The target is small nuclear ribonucleoprotein E from Albugo laibachii Nc14.

Target sequence: MSTRVQKPMTQPINLMFRFLQNKARVQIWLYEQTQTRIEGRIMGFDEYMNIVLDEAEEVDVKKAKRAPLGRILLKGDTITLMMSIDGSTRA

Starting nanobody, numbered sequentially along the chain: QVQLQESGGGLVQPGGSLRLSCAASGSNPSITQNGWYRQAPGKQRELVAAILPDGRAGYADSVKGRFTISRDNAKNTVYLQMNSLKPEDTAVYYCTALILSEIESYWGQGTQVTVSS

All structures and binding effects described here are computed rather than measured.

## Variant 1

In the binder's CDR2, Ile51 changes to Leu and Leu52 to His. Ile51 only grazes target Phe17, whereas Leu52 rests against target Ile13, Phe45, Asp46 and Glu47. Predicted binding is reduced, and no reliable pose emerges. Polar histidine may suit this partly hydrophobic patch poorly, although the two effects cannot be separated.

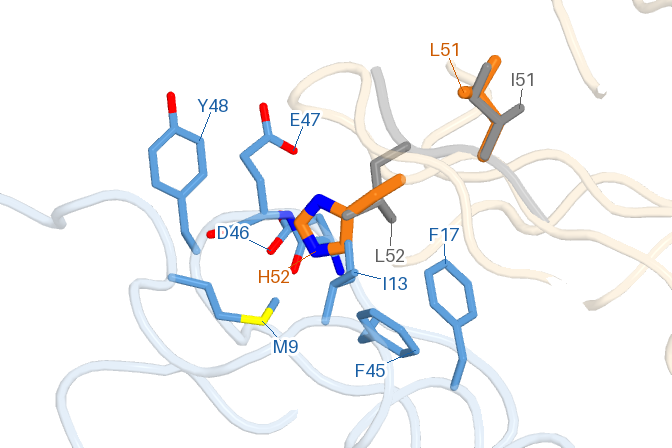
Ile51 to Leu and Leu52 to His, overlaid on the earlier pose near target Ile13 and Phe45, with old side chains gray, new ones orange and target residues blue. In every panel, a dashed line is a polar contact in that particular model; the text follows the consensus of the predictions, so the two can differ.

## Variant 2

Binder Leu52 to Gly, made alone, removes the side chain lying on that same patch. The result is a large predicted loss, with no dependable placement of the binder. Leucine probably supplies important hydrophobic contact, though glycine may also loosen the loop.

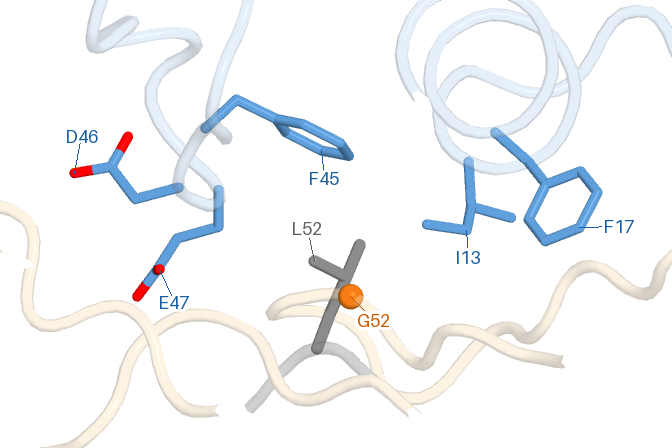
Leu52 to Gly beside target Ile13, Phe17 and Phe45.

## Variant 3

In CDR3, binder Ile103 to Arg alters a contact with target Val52, Arg71 and Leu73. The modelled interface improves greatly, making this the best design so far. Arginine keeps all three partners, and its backbone now hydrogen-bonds to Arg71. With no salt bridge formed, the benefit plausibly comes from that bond and a long, flexible side chain rather than from charge.

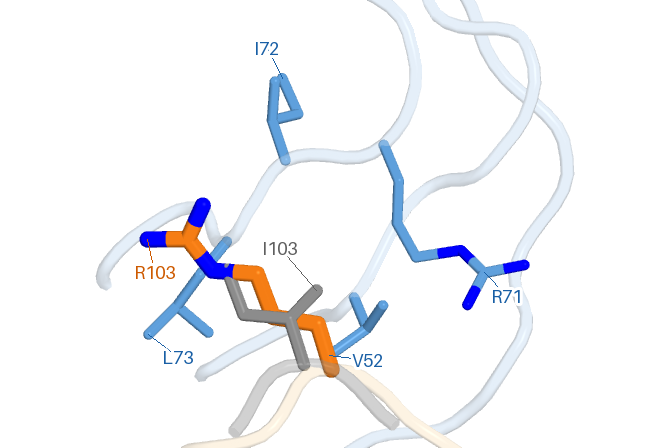
Ile103 to Arg beside target Val52, Arg71 and Leu73.

## Variant 4

The binder, now carrying Arg103, receives Ala50 to Lys, Leu52 to Phe, Gly58 to Ser and Ser105 to Arg. Ala50 lies against target Phe17 and Leu52 on the Ile13 patch, while Gly58 and Ser105 skim target Phe17 and Met43, respectively. Predicted binding is sharply reduced, and the pose becomes uncertain. A long, charged lysine could crowd Phe17, but no single replacement can be blamed.

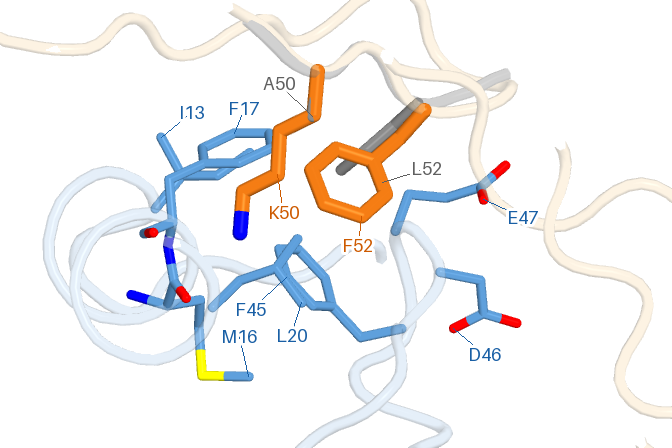
Ala50 to Lys and Leu52 to Phe, overlaid on the earlier pose near target Phe17 and Phe45.

## Variant 5

Binder Ile51 to Phe is paired with Arg103 to Thr. Ile51 has no stable target contact, while Arg103 meets target Val52, Arg71 and Leu73. The modelled interface deteriorates. Threonine preserves those partners and the backbone bond, and Phe51 makes no lasting contact. Although binder Leu52 leaves target Glu47, the contacts offer no clear explanation.

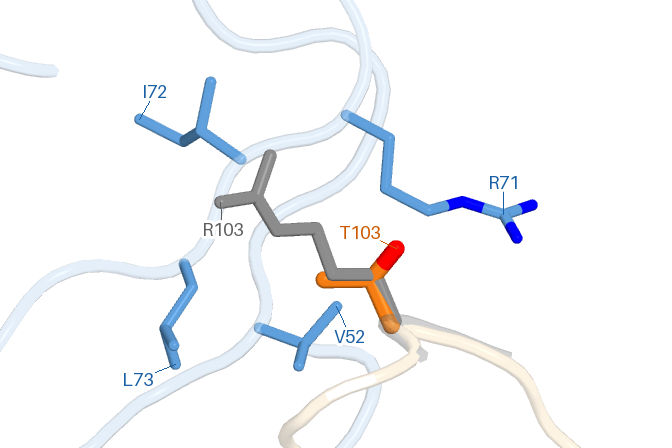
Arg103 to Thr beside target Val52, Arg71 and Leu73.

## Variant 6

The binder replacements are Asp54 to Ser, against target Glu47, and Leu100 to Ile, against target Asp46, Asn50, Val52 and Leu73. Predicted binding is essentially unchanged, and neither is retained. Serine hydrogen-bonds to Glu47 and isoleucine adds target Phe45, while binder Thr32 loses Asp46. These small shifts may offset one another.

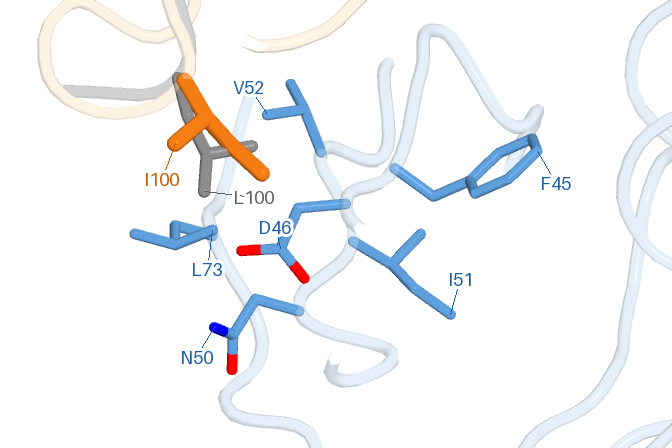
Leu100 to Ile among target Phe45, Asn50, Val52 and Leu73.

## Variant 7

This variant combines binder Asp54 to Lys, Arg56 to Thr, Leu100 to Arg and Arg103 to Tyr. Asp54 touches target Glu47, Arg56 bonds to the backbones of target Met9 and Glu47, and the other two share target Val52 and Leu73. A predicted loss follows. Lys54 and Thr56 both hydrogen-bond to Glu47, and Arg100 forms a salt bridge with target Asp46 but approaches the positive target Lys75. Neither Arg100 nor Tyr103 covers Val52, so lost hydrophobic contact may outweigh the polar additions.

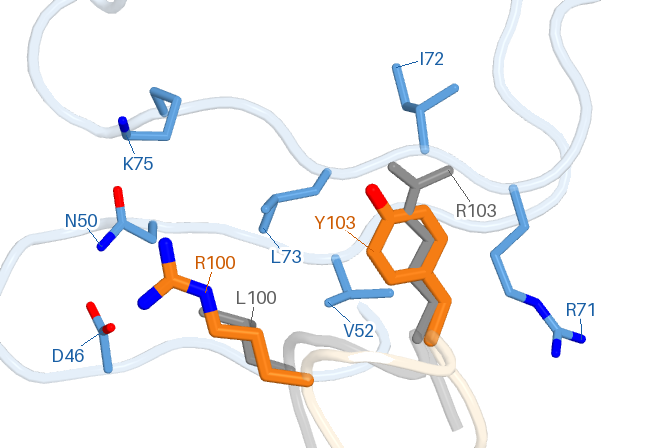
Leu100 to Arg and Arg103 to Tyr near target Asp46, Arg71 and Lys75.

## Variant 8

Binder Thr32 to Tyr, in CDR1, accompanies Ile51 to Thr, Leu52 to Phe and Ser105 to Asp. Thr32 touches target Asp46, Ile51 has no steady partner, Leu52 spans target Ile13 to Glu47, and Ser105 brushes target Met43. Predicted binding is reduced. Asp105 gains a salt bridge with target Arg71, but Tyr32 loses contact, and Phe52 trades Asp46 and Glu47 for target Phe17 and Leu20. Weaker coverage of the acidic pair may contribute.

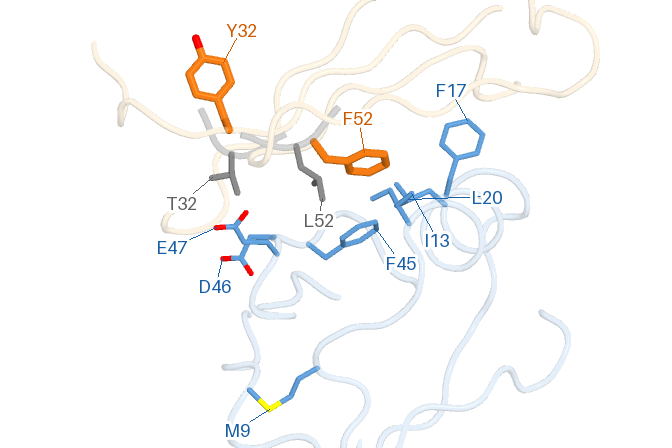
Thr32 to Tyr and Leu52 to Phe near target Phe17, Phe45 and Asp46.

## Variant 9

Binder Arg56 to Gly removes the side chain that hydrogen-bonds to the backbones of target Met9 and Glu47. The modelled interface deteriorates. Glycine merely grazes target Ile13, and binder Pro53 also slips off Glu47. Arginine's reach and hydrogen-bond donors therefore seem to help secure CDR2.

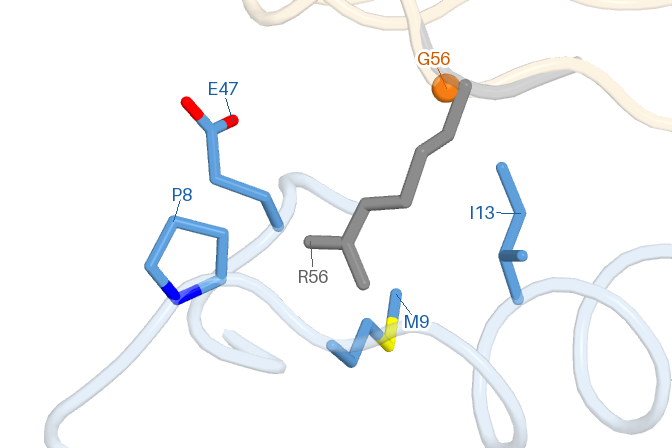
Arg56 to Gly near target Met9, Ile13 and Glu47.

## Variant 10

Binder Ala57, which has no consistent partner, changes to Asn, and Arg103, beside target Val52, Arg71 and Leu73, changes to Ala. The outcome is a predicted loss. Asn57 hardly reaches target Phe17, while Ala103 retains only Val52 and loses the backbone bond. Truncation at 103 is the likelier cause, though it is not isolated.

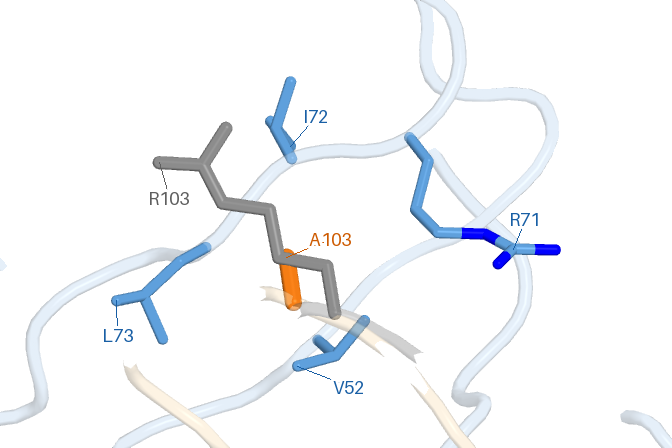
Arg103 to Ala beside target Val52, Arg71 and Leu73.

## Variant 11

Binder Arg103 to Met is a lone replacement at the same target patch. Predicted binding holds level, and arginine stays. Methionine keeps every partner and the backbone bond, and adds target Ile72. This suggests that a long, flexible side chain serves here without a positive charge.

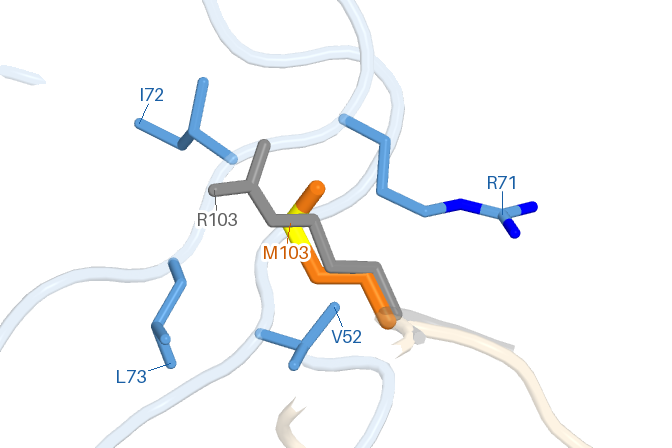
Arg103 to Met beside target Val52, Arg71, Ile72 and Leu73.

## Variant 12

Binder Thr32 to Asn, against target Asp46, is combined with Leu98 to Phe, a CDR3 position lying over target Gly44. Predicted binding is improved, and both replacements enter the best design so far. Asn32 keeps Asp46, while Phe98 extends to target Phe45 and Val52, although binder Leu100 gives up Asp46 and Val52. The ring plausibly fills space that glycine leaves open, but the gain belongs to the pair.

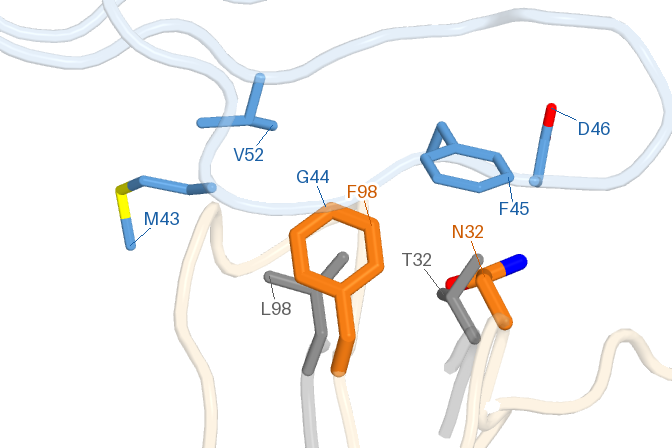
Thr32 to Asn and Leu98 to Phe near target Gly44, Phe45 and Asp46.

## Variant 13

The binder next receives Gln33 to Met, Pro53 to Gly, Gly58 to Tyr and Ser105 to Thr. Gln33 hydrogen-bonds to the backbone of target Phe45, Pro53 rests on target Glu47, and Gly58 and Ser105 only skim target Phe17 and Met43. A predicted gain results, and all four are carried forward. Met33 exchanges the bond for contact with target Phe17, Leu20 and Phe45. Tyr58 leans on Phe17 and hydrogen-bonds to target Gln21, whereas Gly53 and Thr105 make little contact. Fuller burial of Phe17 is a likely reason for the group's effect.

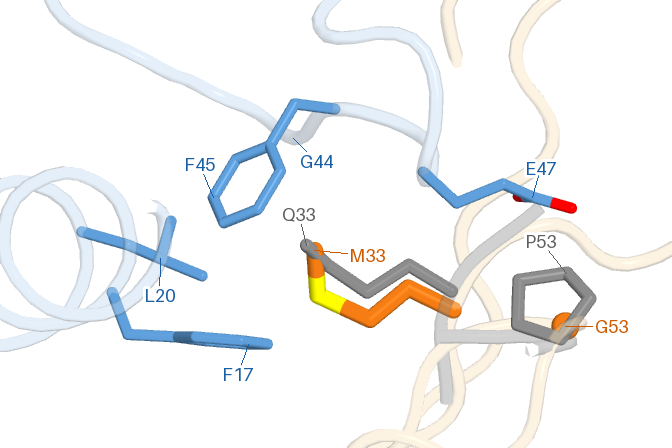
Gln33 to Met and Pro53 to Gly near target Phe17, Leu20, Phe45 and Glu47.

## Variant 14

Binder Arg56 to Ser and Leu100 to Val shorten, respectively, a residue bonded to the backbone of target Glu47 and one touching target Asn50 and Leu73. The modelled interface deteriorates markedly. The binder shifts, leaving Ser56 faintly touching target Arg71 and Val100 on target Phe17. The shorter side chains may be unable to hold the original orientation.

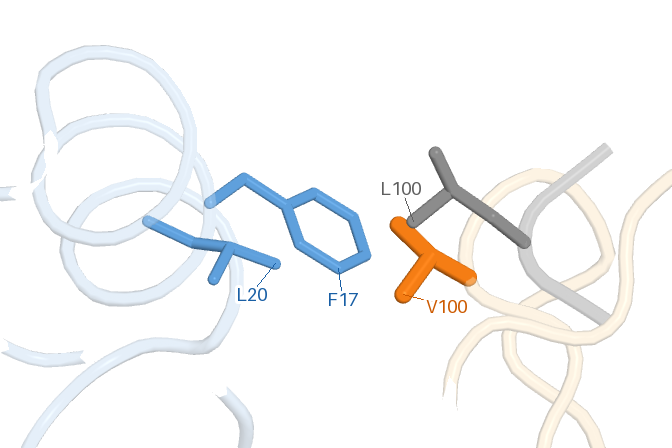
Leu100 to Val near target Phe17 and Leu20, with the earlier binder overlaid on the new pose.

## Variant 15

Binder Arg56, still bonded to target Glu47, changes to Leu, and Phe98, covering target Met43, Gly44, Phe45 and Val52, changes to Tyr. There is a large predicted loss, and no trustworthy pose is obtained. Leucine's side chain cannot hydrogen-bond, and tyrosine may force a hydroxyl into a nonpolar site. Either could be responsible.

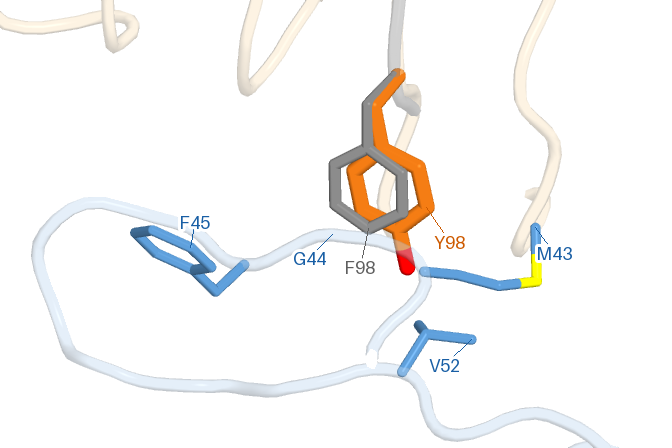
Phe98 to Tyr, overlaid on the earlier pose near target Met43, Gly44, Phe45 and Val52.

## Variant 16

The binder replacements are Ala50 to Ser, Leu52 to Ala, Tyr58 to Ile and Phe98 to Leu. The first three old residues all touch target Phe17, and Phe98 covers the target strand around Gly44. Predicted binding is greatly reduced. Ser50 stays on Phe17, but Ala52 keeps only target Glu47, Ile58 loses target Gln21, and Leu98 loses target Met43 and Val52. Together they probably leave the hydrophobic surface underfilled.

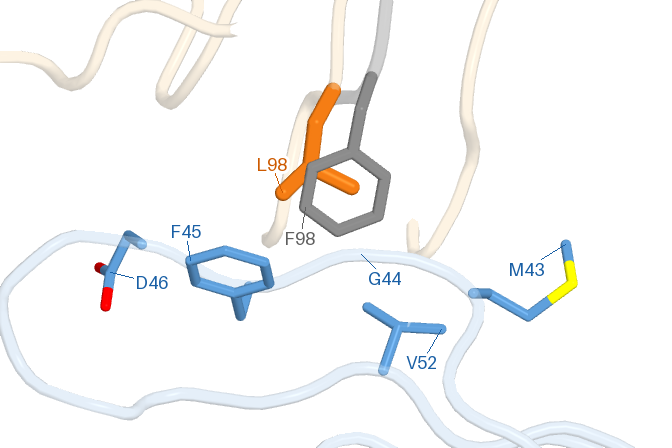
Phe98 to Leu beside target Met43, Gly44, Phe45 and Val52.

## The resulting design and the target's preferences

Variant 13 is the best design overall, with a confidently modelled interface and a large predicted gain over the start. It carries Asn32, Met33, Gly53, Tyr58, Phe98, Arg103 and Thr105.

Its sequence is: QVQLQESGGGLVQPGGSLRLSCAASGSNPSINMNGWYRQAPGKQRELVAAILGDGRAYYADSVKGRFTISRDNAKNTVYLQMNSLKPEDTAVYYCTAFILSERETYWGQGTQVTVSS

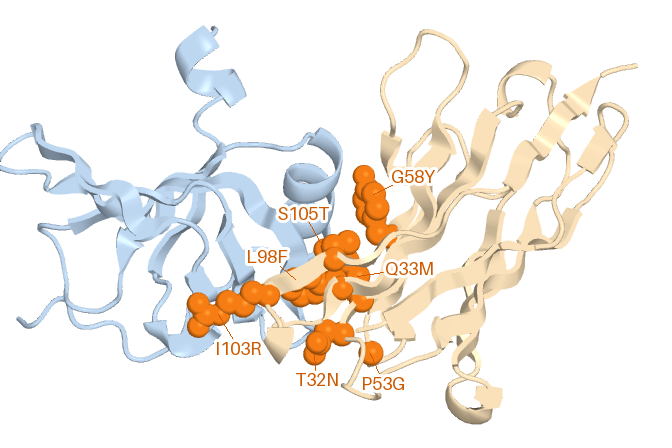
The final complex, with the target pale blue, the binder pale orange and side chains that differ from the start as orange spheres.

The predictions favor hydrophobic coverage of the target's helix around Phe17 and the neighboring strands. Binder Leu52, Met33, Tyr58 and the small Ala50 surround Phe17, with framework Leu47 on target Leu20 and Gln21. On the strands, the models favor phenylalanine at binder position 98, leucine or possibly isoleucine at 100, and a long, flexible arginine or methionine at 103. Polar contacts complete the site: binder Arg56 bonds to the backbone of target Glu47, Tyr58 to target Gln21, and both Glu104 and the backbone of residue 103 engage target Arg71.

The clearest replacements to avoid are those that strip the side chain from binder Leu52 or Arg56. Predicted losses also accompany charge at 50 or 100, tyrosine at 98 and alanine at 103, although each appears only in combination with other replacements.